The starting design is an antibody Fv modelled against the carbon storage regulator of Pseudomonas. All structures and binding outcomes described here are computed predictions, and none comes from an assay.

Target sequence: MMILLDPGSGLAVNPQDISTMRIDQVQSYEGVVLLLQIRMRTGEQLTISGHRDRPVSLLHKQLLEAK

Starting design: VH: EVQLVESGGGLVQPGGSLRLSCAASGFTVSKSRMNWVRQAPGKGLEWVGEIWPIFLSGTTHYAESVKGRFTISRDDSKNSLYLQMNSLKTEDTAVYYCARFPLLLLNPDTEEENKSPWGQGTTVTVSS VL: DIVMTQTPLSLSVTPGQPASISCKSSQSLVFSDGRNLLNWVLQKPGQSPQRLIYEASKRDSGVPDRFSGSGSGTDFTLKISRVEAEDVGVYYCMQTLRLPTFGQGTKLEIK

Structure prediction before any mutation:
């Protein structure tokens, strides 16, 4: 089952293909931005920033529950 | 290994345009805080502008001296950074460098590449 | 913008002697996690700039241990314990906490 990571690009992943996940924080000039860092089993790294309707913390939990 | 290579410099008349390129290898430009820095003959380093990673909305910022005339962009398929320079003035004469400056991570990931490479530069001369 | 002020702007040193360069910022460079986001950059004659020191005191890979950075907040120092011929060039302090800015540069020469 595919879970949409990025509505703008349509990027979606199968949660079973995720090796690791973590939440990072990065300072922008407008404030702190949360990032979801995803390493795929293939070794590919994906970085997702939050969205007003789906913050990174909710996406992180959604992916954990889907595994 | 991490590398940056600028190209596209040359001689151009005042009011003209020029596009500089910066090809990157060993890291991903679209995930990086990329910068243009210039150095006029016999002078110090002057920051020109930056472009932030796609995951931070690809936001650009410019030095006041070039705002409205210069535009930074990138091409992910070529892992390259560009500087479009319009309405060039004689004071824009300089060597132009591209460089990666680190992101401001609050929760450090020790696996993240901390290198801050500079290219070799490309020379722009604006003269009648 | 954060203004970076270097002193001296020129320094002539006998080989084997120490050198010290000061950098003062118009605003604190302390990041929210306590790190000082101050960099030292060297441009050797005919070469592009290269970073020597980051986070005020951390040496980049391959930088000799005769180079040391110190300071915090708004006051920073680069020291070279024993100057060698290959250390000739212009030294810049630079901050990346906000829109990046450079000091004026300090030209190091051998007597």
């Amino acid at each position: 089952m595919m879970i949409l990571l990025d509505p703008g690009s349509g990027l979606a992943v199968n949660p079973q293909d995720i090796s690791t996940m973590r939440i990072d924080q990065v300072q922008s000039y407008e404030g702190v931005v949360l990032l979801l860092q995803i390493r795929m089993r293939t070794g590919e790294q994906l970085t997702i920033s939050g969205h007003r309707d789906r913050p990174v913390s909710l996406l992180h939990k959604q992916l954990l529950e889907a595994k | 290994e991490v590398q940056l290579v600028e190209s596209g410099g040359g001689l151009v008349q005042p009011g003209g345009s020029l596009r500089l390129s910066c090809a990157a290898s060993g890291f991903t430009v679209s995930k990086s805080r990329m910068n243009w820095v210039r150095q006029a003959p016999g002078k110090g380093l002057e920051w020109v502008g930056e472009i932030w990673p796609i995951f931070l909305s690809g936001t650009t910022h410019y030095a006041e001296s070039v705002k409205g005339r210069f535009t930074i962009s990138r091409d992910d398929s070529k892992n390259s950074l560009y500087l479009q320079m319009n309405s060039l003035k004689t004071e824009d004469t300089a060597v132009y460098y591209c460089a990666r400056f680190p992101l401001l991570l609050l929760n450090p990931d020790t696996e993240e590449e901390n290198k801050s490479p500079w290219g070799q530069g490309t020379t722009v001369t604006v003269s009648s | 913008d954060i203004v970076m002020t270097q002193t001296p702007l020129s320094l002539s040193v006998t080989p084997g002697q120490p050198a010290s360069i000061s950098c003062k910022s118009s605003q604190s460079l302390v990041f929210s996690d306590g790190r000082n986001l101050l960099n030292w950059v060297l441009q050797k004659p005919g070469q592009s700039p290269q970073r020597l020191i980051y986070e005020a005191s951390k040496r980049d890979s391959g930088v000799p241990d005769r180079f040391s950075g110190s300071g915090s907040g708004t006051d920073f120092t680069l020291k070279i314990s024993r100057v060698e011929a290959e250390d000739v060039g212009v030294y810049y302090c630079m901050q990346t906490l906000r829109l990046p800015t450079f000091g004026q540069g300090t030209k190091l020469e051998i007597k």

Numbering is sequential along each chain rather than by an antibody scheme. CDR-H3 lies along a target strand, with heavy-chain L104 and L106 hydrogen bonded, backbone to backbone, to target Q27 and Q25. Target Y29, in a loop, sits among heavy-chain R33, E50, W52 and H61 and light-chain R98 and L99. In CDR-H2, heavy-chain F55 and L56 cover target V26, V33, L35 and T47. Each round is made from, and compared with, the best design so far, called the baseline.

Round 1 makes the heavy-chain replacement F55N in CDR-H2, and the predicted complex weakens sharply. Phenylalanine rests against target L35 and T47 while its backbone hydrogen bonds to target S49. The asparagine variant cannot be placed reliably, so its contacts are unknown, but a small polar amide is probably poor cover for this patch.

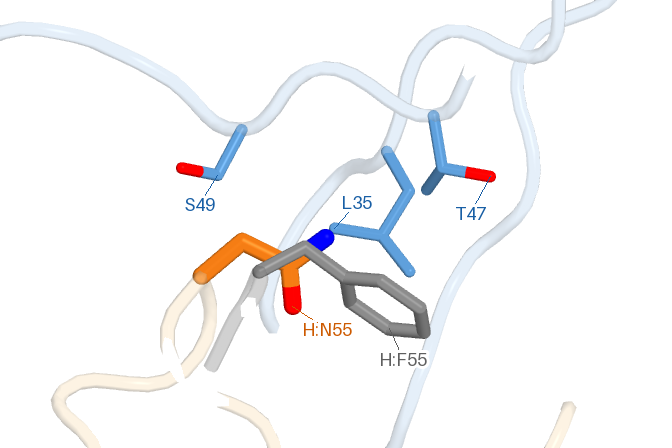
Heavy-chain F55N beside target L35, T47 and S49, with the old side chain gray, the new one orange and target residues blue. The close-ups each come from a single predicted structure, whose polar contacts are dashed; some don't hold up in repeat predictions, and the text doesn't count them.

In round 2, the light-chain R98V variant is predicted to perform on par with the baseline. In CDR-L3, arginine lies against target Y29 and bonds to it through the backbone. Valine only grazes Y29, and light-chain L99 loses its backbone bond there too. A new contact between heavy-chain L103 and target V26 may compensate. The baseline keeps R98.

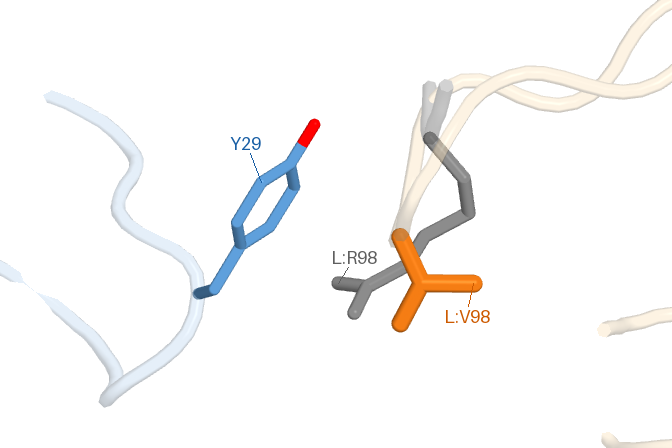
Light-chain R98V beside target Y29.

Round 3 evaluates heavy-chain R33I and W52M together, and this binder is expected to bind far more weakly than the baseline. R33, in CDR-H1, hydrogen bonds to target Y29, while W52, in CDR-H2, presses on target S28 and Y29. The variant has no dependable binding geometry. Disruption around the tyrosine is a plausible cause, though neither replacement can be blamed alone, and both are dropped.

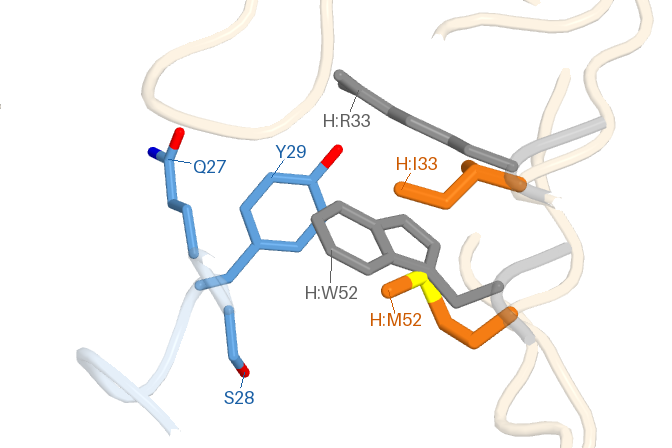
Heavy-chain R33I and W52M near target Q27, S28 and Y29.

With light-chain F31L introduced in round 4, predicted affinity rises. Both side chains at this CDR-L1 position lie against target Q27, but with leucine, neighbouring light-chain S32 gains a hydrogen bond to that glutamine. The smaller side chain may let the polar groups approach while still covering Q27. F31L enters the baseline.

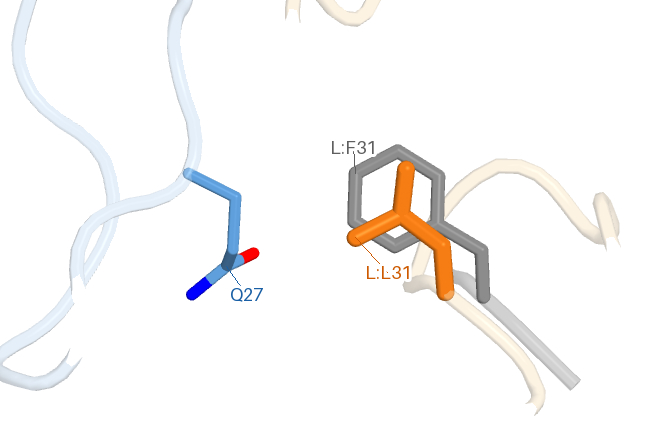
Light-chain F31L beside target Q27.

After heavy-chain F55Y in round 5, the modelled complex stays about as stable as before. Tyrosine keeps the contacts with target L35 and T47 and the backbone bond to target S49. Its ring appears to do the same job, with no evident benefit from the hydroxyl, so F55 stays.

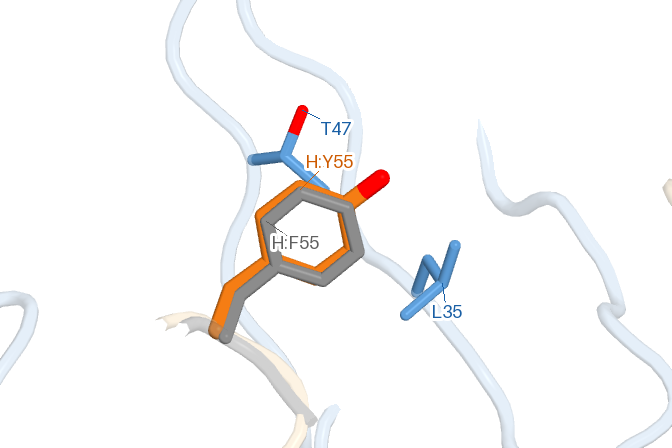
Heavy-chain F55Y beside target L35 and T47.

In round 6, the heavy-chain W52I variant is predicted to perform worse than the baseline. Tryptophan spans target S28 and Y29, whereas isoleucine holds no lasting contact with the target, probably because it lacks the reach and broad face of the indole ring. W52 is retained.

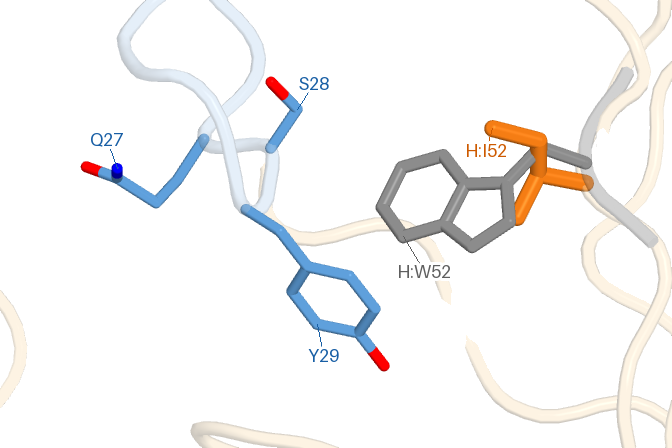
Heavy-chain W52I near target Q27, S28 and Y29.

Round 7 evaluates heavy-chain N107D in CDR-H3, and computed binding is about as strong as the baseline's. Asparagine only brushes target R22, D24 and Q25, and aspartate makes no persistent contact. Little seems to be lost or gained, and the replacement is not kept.

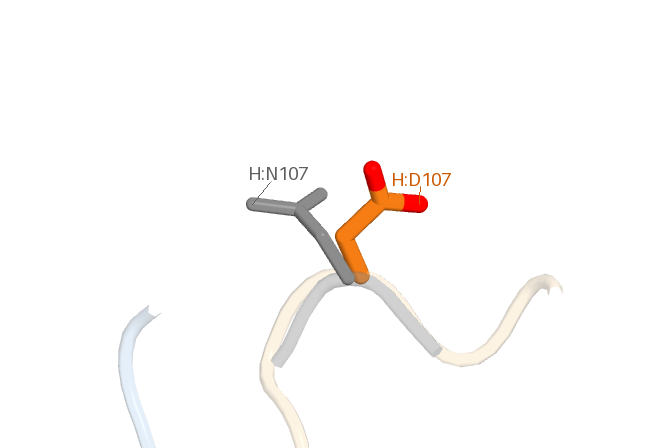
Heavy-chain N107D, with no target residue close enough to be drawn.

With heavy-chain F55V introduced in round 8, predicted affinity holds roughly steady. Valine still meets target L35 and T47 and keeps the backbone bond to target S49, so a ring is evidently not essential. Heavy-chain L56 loses contact with target V26, and light-chain S32 loses its bond to target Q27, at no clear cost. The baseline is unchanged.

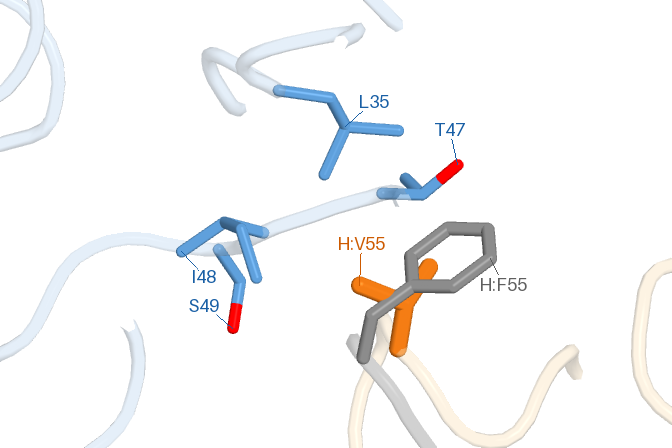
Heavy-chain F55V with target L35, T47, I48 and S49.

Round 9 makes light-chain L97M in CDR-L3, and the modelled complex holds about as well as before. Either side chain only skims target Y29. Heavy-chain L103 gains contact with target V26, while the bond from light-chain S32 to target Q27 again disappears without penalty, a reason to doubt that it alone explains round 4. L97 stays.

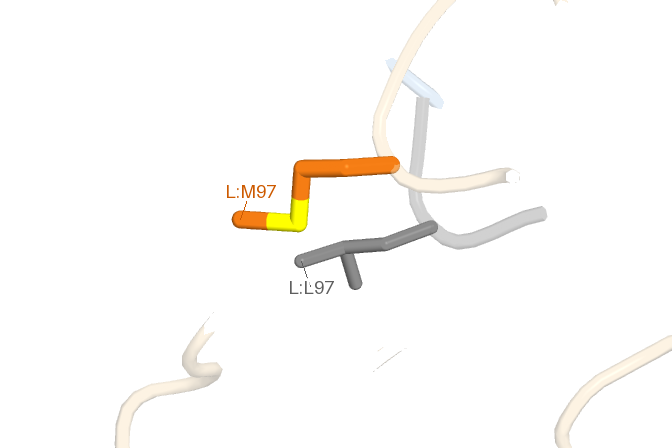
Light-chain L97M, with no target residue close enough to be drawn.

In round 10, the heavy-chain K31R variant is predicted to outperform the baseline. Lysine at this CDR-H1 position hydrogen bonds to the backbone of target Q45. Arginine keeps that bond, lies against Q45 and adds a hydrogen bond to target T47. Its flat guanidinium group can donate in several directions, which likely suits this polar stretch of strand. K31R joins the baseline.

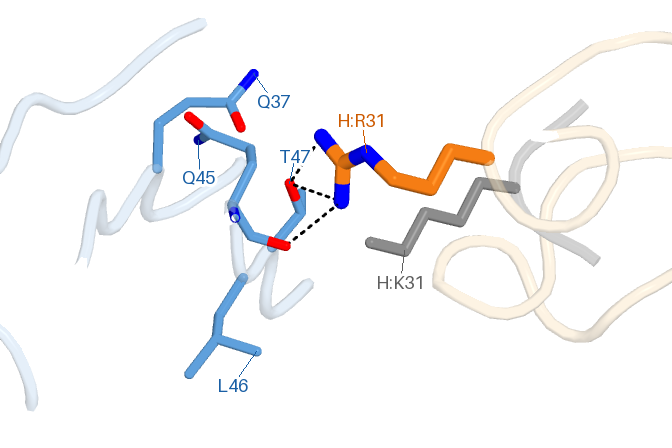
Heavy-chain K31R with target Q37, Q45, L46 and T47.

Round 11 evaluates heavy-chain N107R with light-chain V30L, and this binder is expected to bind more strongly than the baseline. N107, which in the current baseline hydrogen bonds to target D24, gives way to an arginine that forms a salt bridge with it, despite the like charge of target R22 nearby. Light-chain position 30, in CDR-L1, has no stable target contact before or after. The salt bridge is a tempting explanation, but neither replacement is tested alone. Both are carried forward.

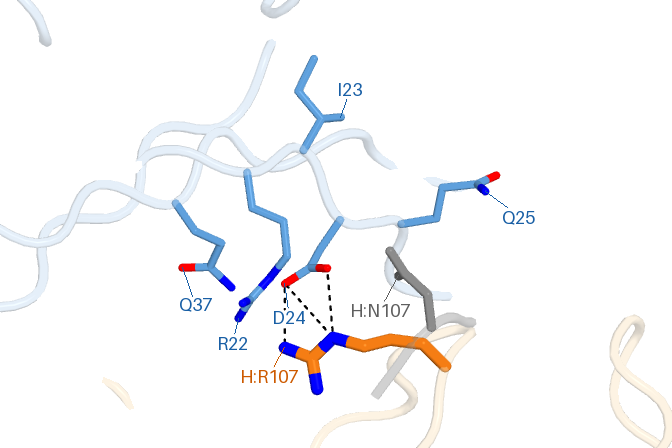
Heavy-chain N107R with target R22, I23, D24, Q25 and Q37.

With heavy-chain L56T introduced in round 12, predicted affinity falls steeply. Leucine covers target V26 and V33, while the shorter, more polar threonine keeps no hold on the target. CDR-H3 contacts also shift: heavy-chain L105 trades target V26 for D24, and heavy-chain L103 meets V26 instead. This apparently cannot make up for the lost hydrophobic cover, and L56 stays.

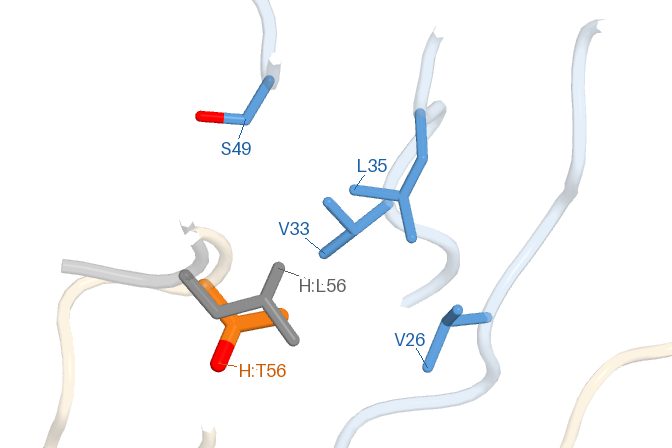
Heavy-chain L56T near target V26, V33, L35 and S49.

Owing to heavy-chain L106E and light-chain S32Y in round 13, the modelled complex weakens greatly. Glutamate preserves leucine's backbone bond and packing with target Q25 but loses target V32. Tyrosine now reaches V32, where serine only brushed target Q27. A charge beside a nonpolar surface could be costly, as could the added bulk in CDR-L1, and the two effects cannot be separated. Neither replacement is kept.

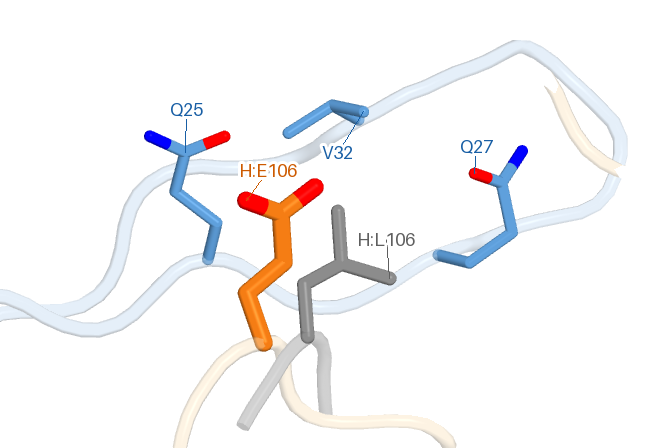
Heavy-chain L106E near target Q25, Q27 and V32.

In round 14, the heavy-chain F55M variant is predicted to fare worse than the baseline. Methionine keeps the contacts with target L35, T47 and S49, but heavy-chain L56 and L105 both lose target V26. A flexible side chain may support its neighbours less well than a ring or a branched valine. Valine, on an earlier baseline, also lost the L56 contact, so that loss alone is an unlikely explanation. F55 remains.

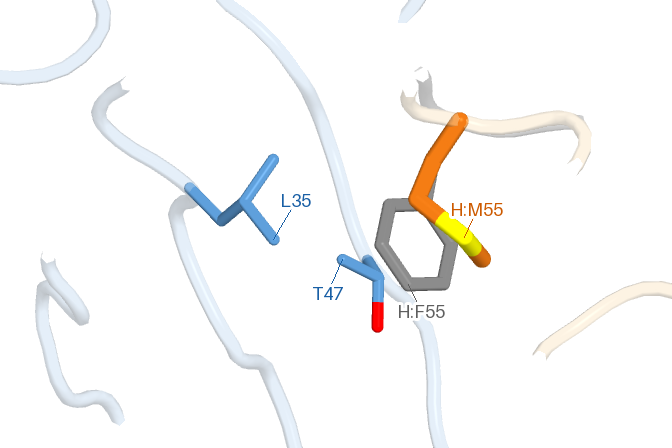
Heavy-chain F55M beside target L35 and T47.

Round 15 evaluates light-chain L99I in CDR-L3, and this binder is computed to bind about as strongly as the baseline. Both isomers rest against target Y29, suggesting that this contact tolerates a change in branching. L99 is retained.

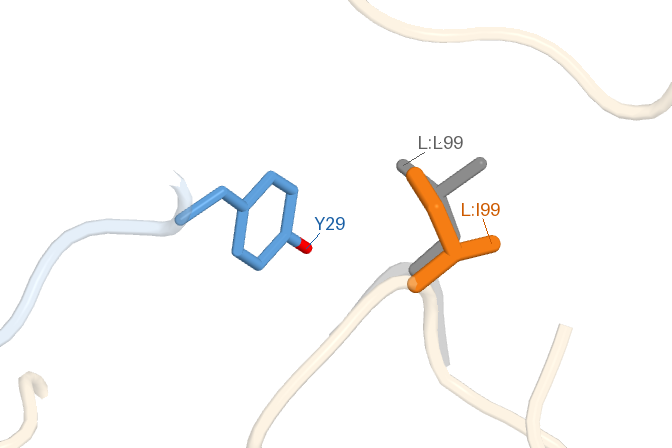
Light-chain L99I beside target Y29.

The best design overall is the baseline from round 11, carrying heavy-chain K31R and N107R and light-chain V30L and F31L. It is predicted to bind far better than the start, and its interface is modelled with confidence.

Final design: VH: EVQLVESGGGLVQPGGSLRLSCAASGFTVSRSRMNWVRQAPGKGLEWVGEIWPIFLSGTTHYAESVKGRFTISRDDSKNSLYLQMNSLKTEDTAVYYCARFPLLLLRPDTEEENKSPWGQGTTVTVSS VL: DIVMTQTPLSLSVTPGQPASISCKSSQSLLLSDGRNLLNWVLQKPGQSPQRLIYEASKRDSGVPDRFSGSGSGTDFTLKISRVEAEDVGVYYCMQTLRLPTFGQGTKLEIK

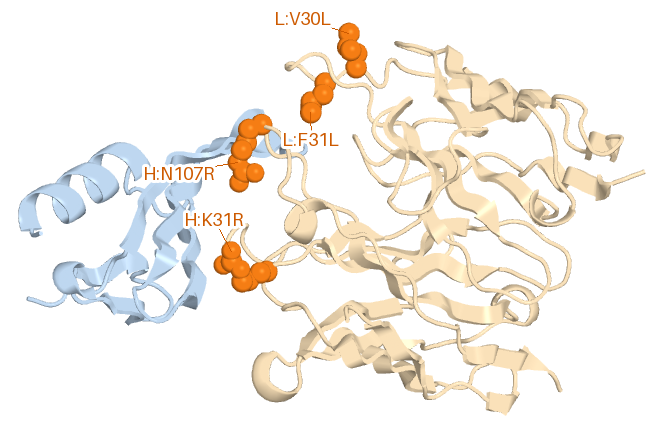
The whole final complex, with the target pale blue, the binder pale orange and side chains that differ from the start as orange spheres.

Against this target, the predictions favor a binder that pairs its CDR-H3 backbone with target Q25 and Q27 and encloses target Y29. That enclosure draws on a broad aromatic side chain at heavy-chain 52, hydrogen bonds from heavy-chain R33 and E50, and packing from heavy-chain H61, while light-chain positions 97 to 99 tolerate the replacements tried. The nonpolar strand surface is best served by leucine at heavy-chain 56, over target V26 and V33, and by phenylalanine, tyrosine or valine at heavy-chain 55, over target L35 and T47.

Around this core, the predictions favor leucine at light-chain 31 against target Q27 and arginine at heavy-chain 31 against target Q45 and T47. Arginine at heavy-chain 107, facing target D24, is favored at least alongside light-chain V30L. They argue against asparagine or methionine at heavy-chain 55, a short polar side chain at heavy-chain 56, shrinking heavy-chain W52, and combining heavy-chain L106E with light-chain S32Y.